# An antibody Fv against a Dyadobacter single-stranded DNA-binding protein

A tryptophan on a loop rich in charged residues marked the binding site on the target, a plasmid-derived single-stranded DNA-binding protein from Dyadobacter. Neighbouring strands supplied further aromatic and charged side chains.

Target sequence: MQNLTIIGNLGDDAKQVDLKDWKPFLAFSVACTRKNKAGESLTQWYNCRTSNLALLEHLTKGKKLHISGRPDFSTFTDKDGEAKVSVNISVDRIDLI

Starting Fv: VH: EVQLVQSGAEVKKPGESLKISCKGSGYTFTDYEMHWVRQAPGQRLEWMGSIDTKKGTTAYNQKFKDRFVFSLDTSVSTAYLQISSLKAEDTAVYYCARSERSSLAYWGQGTTVTVSS VL: DIQMTQSPSSVSASVGDRVTITCSASQGLWDLLNWYQQKPGKAPKLLIYHVKYLHSGVPSRFSGSGSGTDFTLTISSLQPEDFATYYCQYYWLSRATFGGGTKLEIK

Predicted structure:
């Protein structure tokens, strides 16, 4: 239905999340950095989860990843009153680069 | 039984430093993150940050990235919070708390810090 | 960091009342929302983890619900020992954020 593909770097080591009565998953954040017209660096963060627990010891801080999965978008207002977007990805595929 | 025991109350003057300890027992210390939480008198709980007890990797709330340092001595199953250049607004109770399943299930008794001139 | 907004900031209620406390997250990050109870001079205690699961030893009169950014703690029949301050907290990737708290007082 919807698919988002990104290439970015892990912000920190992935963590296993264990839930009562549910299958566990790995949680991690991915940073994608680009430059705007003024040459300033802009970073978009993506909040990811995968059911593939075997990746835990491979998903370490700074690793470069190619990710595709199903996005979920939400909006919020930051402390300065600016509207921001939060992006969650239920990962279908991860490739370490 | 999981227990977190913190060091005793501190009375300090502005500009001084202090180091609060949090000793964990009843579990494998390096298997769980340690979090630090502050509560000023009559105020809400404020998350200060966390430390990975195996790797020593820290995550700080932006508000506490200056003057506040988390550290460990895994040989004695102890986490530390060091506060330098104390200010009157640092007067608070400081809690350590251990993570479990993305929640803070176990808490220390709190360390009361009073900073006054 | 994620912002958490609790309401109301205080509630006056009588023993036996049904009490509802709400919490709104600034972002919809998976259902990793927890609830804590704190009595004066004491450390917080975990009540509910991951929206709806009771922590060990928590009475069944406590329940949690919600999804996305909006969450609710309910006490079905208030007891004398339930007068305390309640905090929601969102937990993600070794980071946590507490709501502002709701003080539950005797009417």
């Amino acid at each position: 239905m919807q698919n988002l593909t990104i290439i970015g770097n892990l912000g920190d080591d992935a963590k296993q999340v264990d839930l009562k009565d549910w299958k566990p998953f790995l949680a991690f954040s991915v940073a994608c950095t680009r430059k705007n017209k003024a040459g300033e660096s802009l970073t978009q963060w993506y909040n990811c989860r995968t059911s593939n627990l075997a990746l835990l010891e491979h998903l370490t801080k700074g690793k470069k990843l190619h990710i595709s999965g199903r996005p979920d978008f939400s909006t919020f207002t930051d402390k300065d009153g600016e509207a921001k977007v939060s992006v969650n990805i239920s990962v279908d595929r991860i490739d370490l680069i | 039984e999981v227990q977190l025991v913190q060091s005793g109350a501190e009375v300090k003057k502005p500009g001084e430093s202090l180091k609060i300890s949090c000793k964990g027992s009843g579990y494998t210390f390096t298997d769980y993150e340690m979090h630090w939480v502050r509560q000023a008198p009559g105020q809400r709980l404020e998350w200060m940050g966390s430390i990975d007890t195996k790797k020593g990797t820290t995550a700080y709330n932006q508000k506490f990235k200056d003057r506040f340092v988390f550290s460990l001595d895994t040989s004695v199953s102890t986490a530390y919070l060091q506060i330098s250049s104390l200010k009157a607004e640092d007067t608070a109770v400081y809690y350590c708390a251990r993570s479990e399943r993305s929640s803070l299930a176990y808490w220390g008794q709190g360390t009361t810090v009073t900073v006054s001139s | 960091d994620i912002q958490m907004t609790q309401s109301p900031s205080s509630v006056s209620a009588s023993v036996g009342d049904r009490v509802t406390i709400t919490c709104s997250a600034s972002q919809g990050l998976w259902d990793l929302l927890n609830w804590y109870q704190q009595k004066p001079g004491k450390a917080p205690k975990l009540l509910i983890y991951h929206v709806k699961y009771l922590h060990s030893g928590v009475p069944s009169r406590f329940s949690g619900s919600g999804s996305g950014t909006d969450f609710t703690l309910t006490i079905s029949s208030l007891q004398p020992e339930d007068f305390a301050t309640y905090y929601c907290q969102y937990y993600w990737l070794s980071r946590a954020t507490f709501g502002g708290g709701t003080k539950l007082e005797i009417k």

All structures and binding outcomes were computed, not measured. Numbering is sequential along each chain, and binder residues are marked heavy or light. Each trial was built on and compared with the reference, the best design up to that point.

## Light CDR1 and the target's aromatic patch

In trial 1, the light G28->S and W30->Y variant was predicted to bind far more tightly, and became the reference. Light W30 had rested against target R49, N88 and I89. The tyrosine instead met target L19, W22, F25 and R49, hydrogen bonding to the arginine. Light position 28 lost its backbone hydrogen bonds, while light H50 gained one to the target K20 backbone. The new contacts suggested that tyrosine drove the gain, although neither substitution was tested alone.

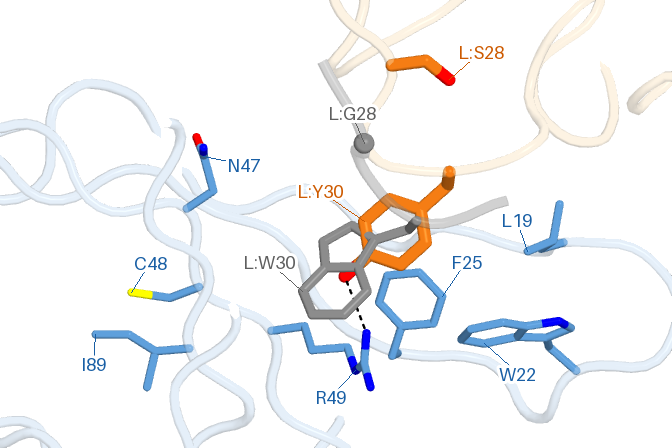
Light W30->Y and G28->S near target L19, W22, F25 and R49, with old side chains gray, new ones orange and target residues blue. In every panel, a dashed line is a polar contact in that particular model; the description keeps to bonds found in a majority of the models.

With heavy R101->L and light Y30->W (trial 2), the target was expected to be held far more weakly. No reliable bound structure emerged. Heavy R101 had only grazed target D18, so losing the tyrosine's hydrogen bond and fit was the likelier cause.

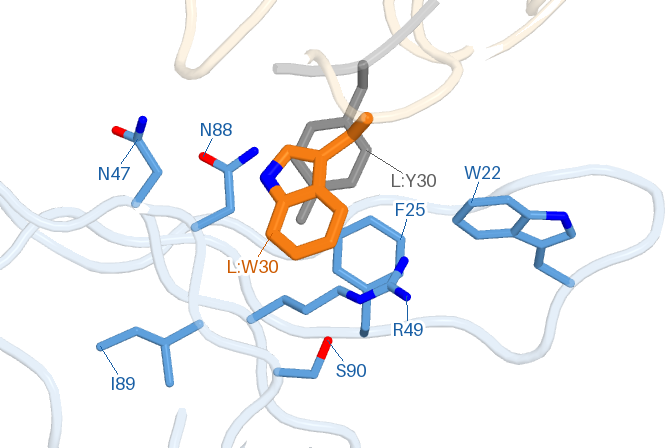
Light Y30->W with target W22, F25 and R49.

With light Y30->F and Y49->W in place (trial 3), predicted binding was worse. The pose shifted: phenylalanine, lacking the hydroxyl, made no hydrogen bond to target R49 and left W22 and F25 for N47, C48 and N88. The new tryptophan reached target L19 as well as K20, but light H50 lost its hold on K20.

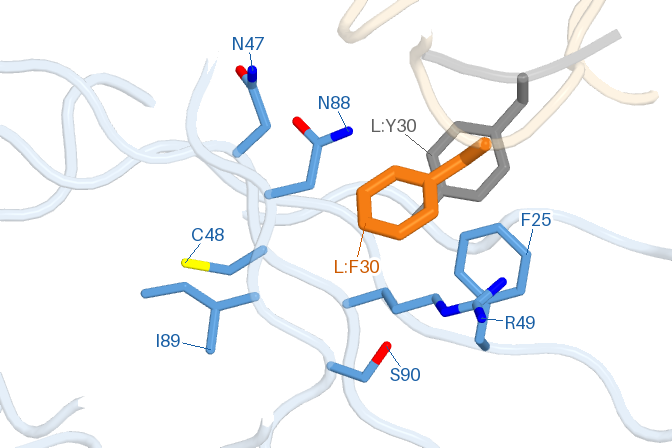
Light Y30->F with target N47, C48, R49 and N88.

## The light chain along target K15 to W22

Trial 4 introduced light H50->M and S94->D, and the modelled grip loosened greatly. Light H50 had hydrogen bonded to the target K20 backbone, which a methionine side chain cannot do, and light S94 to target K15. Aspartate might have paired with that lysine, but no dependable pose formed.

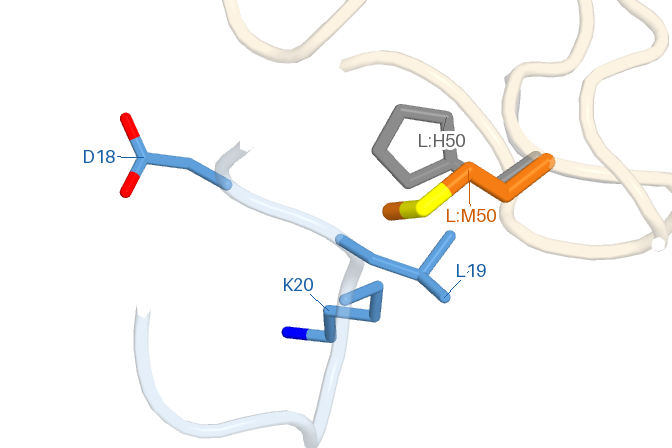
Light H50->M, laid onto the reference pose, with target D18, L19 and K20.

In the presence of light D31->P and L32->T (trial 5), predicted binding was enhanced, and both were carried forward. The aspartate had scarcely reached target L19, whereas proline lay against L19 and W22. Threonine kept the leucine's contact with target L19, and light W92 gained target F25. Proline's nonpolar ring probably suited this hydrophobic patch better than a charge, and may have stiffened the loop.

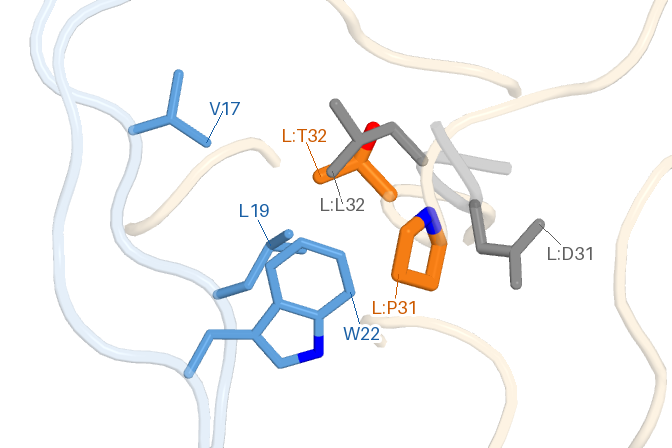
Light D31->P and L32->T with target V17, L19 and W22.

The light P31->I and Y49->E variant (trial 6) was predicted to bind far less tightly, with no trustworthy pose. Isoleucine kept position 31 nonpolar but lacked the ring that had met target L19 and W22. Glutamate placed an opposite charge near target K20, which the tyrosine had only brushed, to no evident benefit.

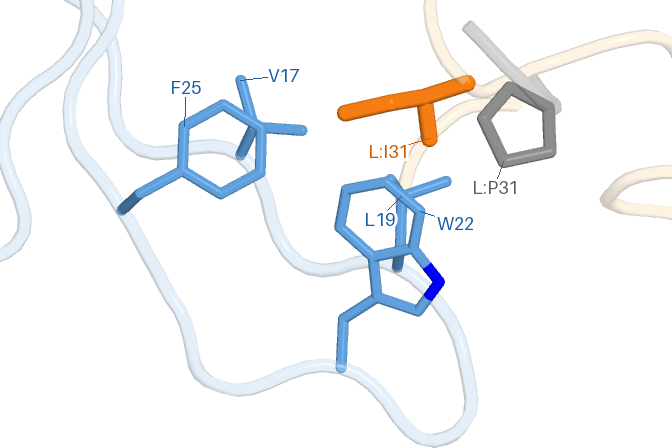
Light P31->I, laid onto the reference pose, with target V17, L19, W22 and F25.

Were light T32->Y, L93->F and S94->T adopted (trial 7), the computed hold would be far weaker. All three enlarged residues already touching the target: light T32 at L19, light L93 at K15 and A27, and light S94 at K15. Crowding was plausible, but the pose was too uncertain to confirm it.

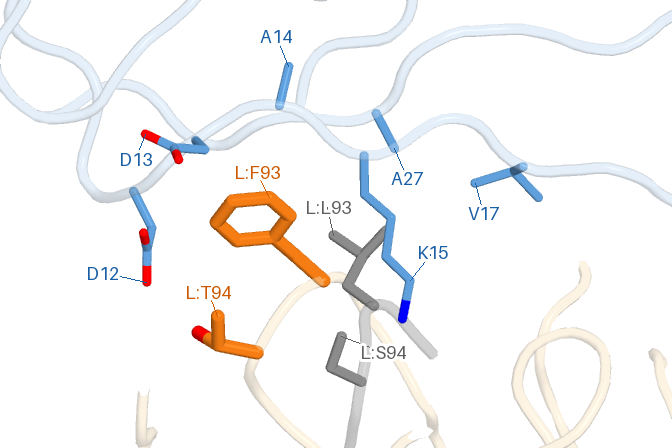
Light L93->F and S94->T with target K15, V17 and A27.

## Light-chain tyrosines and surrounding contacts

With light Q27->K, Y30->F and Y49->R (trial 8), predicted binding was much worse and the Fv found no settled position. The hydroxyl at light position 30 was again removed. Lysine replaced a glutamine lying on target F76, and arginine may have been repelled by target K20.

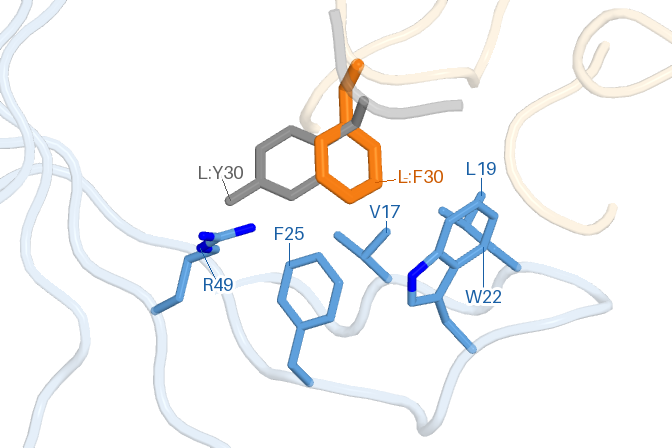
Light Y30->F with target W22, F25 and R49.

Light Y30->R and Y53->D (trial 9) sharply loosened the modelled grip, leaving no credible pose. The first traded an aromatic ring for a positive charge beside target R49. The second put an acid where tyrosine had covered target K20 and hydrogen bonded to D21. Either could have introduced repulsion.

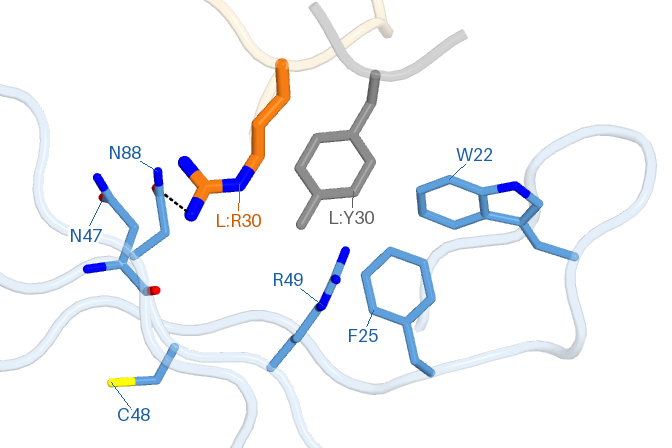
Light Y30->R with target W22, F25 and R49.

With light P31->I and L93->V (trial 10), computed binding appeared greatly diminished, and the pose was unresolved. The shorter valine may not have reached target K15 and A27 as leucine had. However, light P31->I was shared with trial 6, making it a suspect in both.

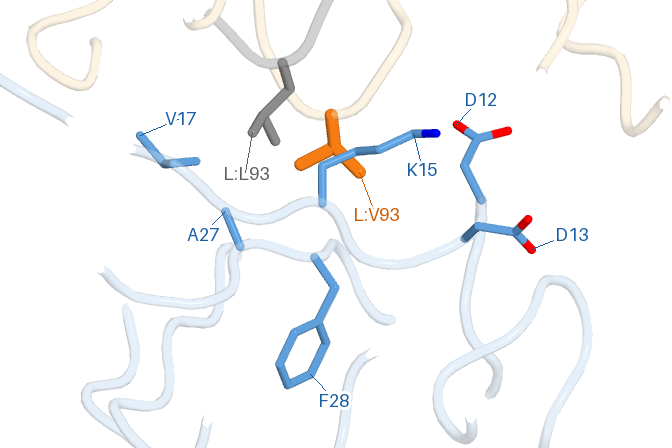
Light L93->V with target K15, V17 and A27.

The light Y49->D and L93->R variant (trial 11) was predicted to bind much less tightly and gave no reliable complex. Aspartate replaced a tyrosine at the fringe of target K20. Arginine brought a charge to the leucine's place against target A27 and K15, probably a poor match for both.

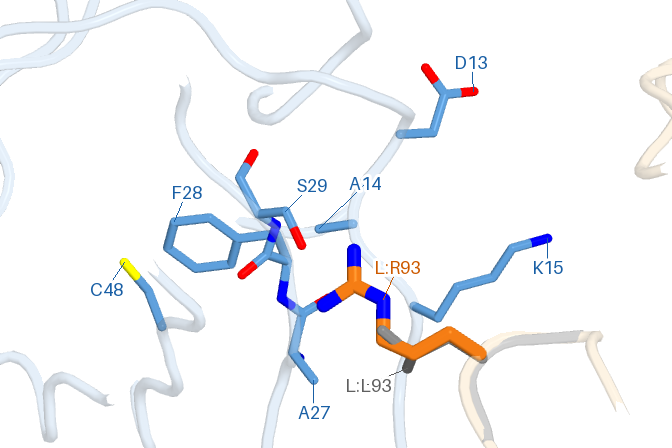
Light L93->R, laid onto the reference pose, with target K15 and A27.

With heavy E33->H, light Y30->K and light Y53->G (trial 12), a far weaker hold was expected. No firm pose was found. Heavy E33 had been marginal to target K15, so removing two aromatic rings, one against target W22, F25 and R49 and one against K20, probably mattered more.

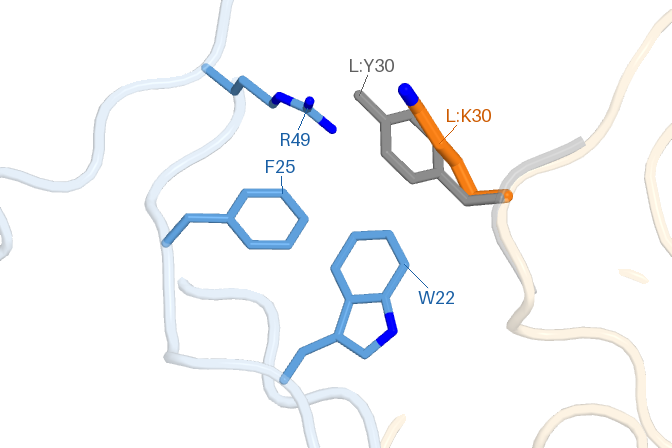
Light Y30->K, laid onto the reference pose, with target W22, F25 and R49.

## The rim and the loop contacts

With heavy R101->H, light Q27->F and light Y49->D (trial 13), predicted binding was far worse. The histidine stayed marginal to target D18, the phenylalanine kept target F76 and added S86, and the aspartate formed a salt bridge with target K20. Light P31 lost target L19 and light L93 lost A27, but these modest changes did not clearly explain so large a decline.

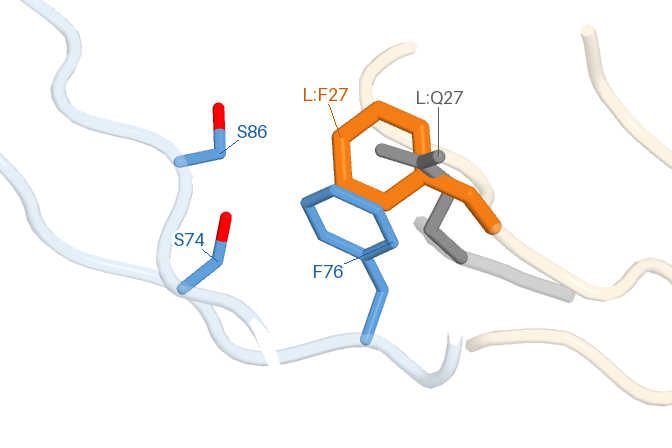
Light Q27->F with target S74, F76 and S86.

Trial 14 combined light P31->A, T32->M and Y53->F, and the modelled grip slackened greatly, without a dependable pose. Alanine offered less surface to target L19 and W22, methionine added length against L19, and phenylalanine lacked the hydroxyl that had bonded to target D21.

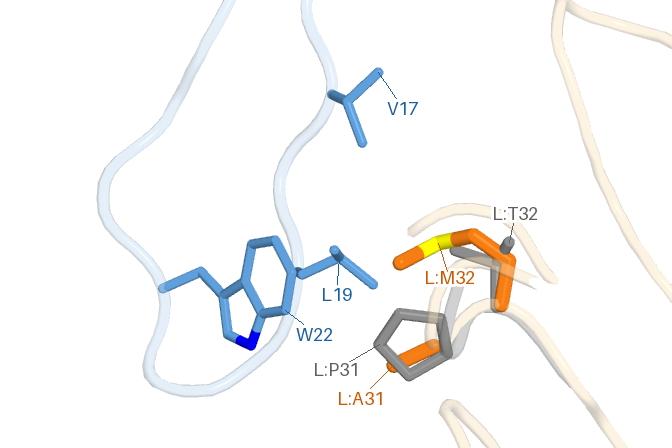
Light T32->M and P31->A, laid onto the reference pose, with target V17, L19 and W22.

In the presence of heavy E33->D, light S28->K and light Y53->F (trial 15), predicted binding improved, giving a new reference. Heavy D33 remained peripheral to target K15, and light K28 just reached target D72 and S74, where serine had made no lasting contact. Light F53 still covered target K20 without the bond to D21. Attraction between light K28 and target D72 may have helped, though the contacts left the gain largely unexplained. Tolerance of phenylalanine here pointed to light positions 31 and 32 in trial 14.

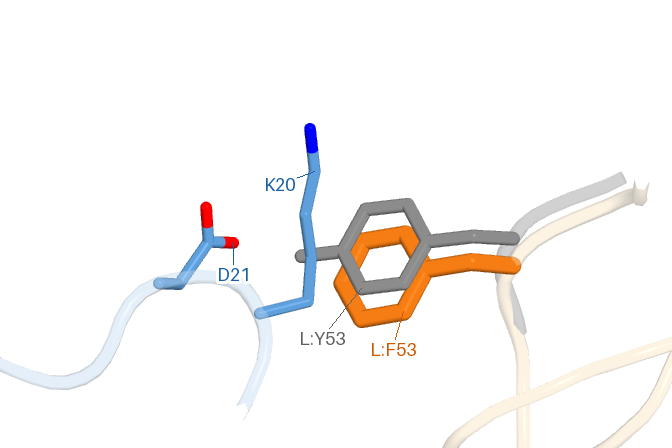
Light Y53->F with target K20 and D21.

The heavy R101->P and light L93->P variant (trial 16) was predicted to bind far less tightly, and its pose was uncertain. The prolines removed a faint contact with target D18 and the leucine's packing on target K15 and A27, and may have distorted both CDR3 loops.

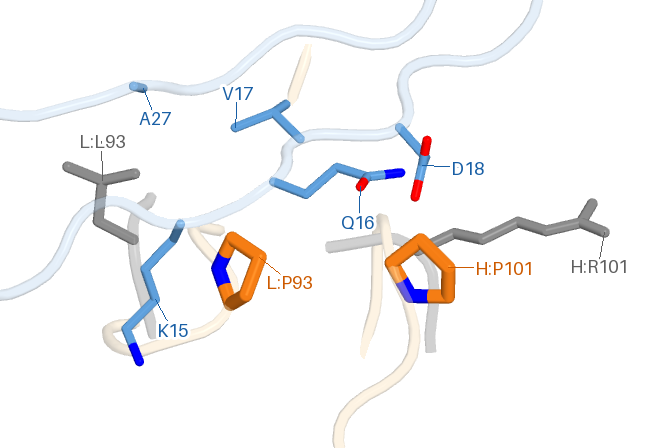
Heavy R101->P and light L93->P, laid onto the reference pose, with target K15, D18 and A27.

## The interface as a whole

The trial 15 design was best overall, with a confidently modelled interface and predicted binding far better than at the start. It carried heavy E33->D and light G28->K, W30->Y, D31->P, L32->T and Y53->F.

Final Fv: VH: EVQLVQSGAEVKKPGESLKISCKGSGYTFTDYDMHWVRQAPGQRLEWMGSIDTKKGTTAYNQKFKDRFVFSLDTSVSTAYLQISSLKAEDTAVYYCARSERSSLAYWGQGTTVTVSS VL: DIQMTQSPSSVSASVGDRVTITCSASQKLYPTLNWYQQKPGKAPKLLIYHVKFLHSGVPSRFSGSGSGTDFTLTISSLQPEDFATYYCQYYWLSRATFGGGTKLEIK

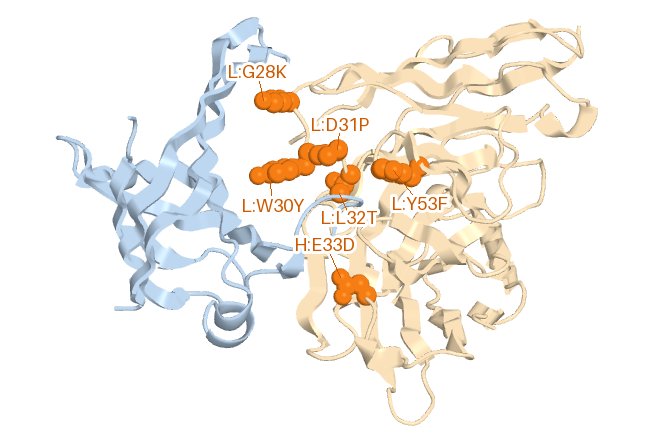
The final complex, with the target pale blue, the binder pale orange and side chains differing from the start as orange spheres.

The predictions favored an interface carried by the light chain, with Y30 packing on target W22 and F25 and hydrogen bonding to R49. They favored compact light P31 and T32 against target L19, light H50 bonding to the target K20 backbone, and aromatic rings at light positions 49 and 53 alongside that lysine. Light W92 and L93 supplied hydrophobic cover for target V17, F25 and A27, and the small, polar light S94 bonded to target K15. At the edges, light Q27 lay on target F76 and heavy K55 paired with target D13.

Because substitutions came in groups, individual preferences remained inferences. The predictions argued against replacing light Y30, P31, Y49 or L93, against bulk at light position 32, and against adding rim salt bridges at the expense of hydrophobic packing.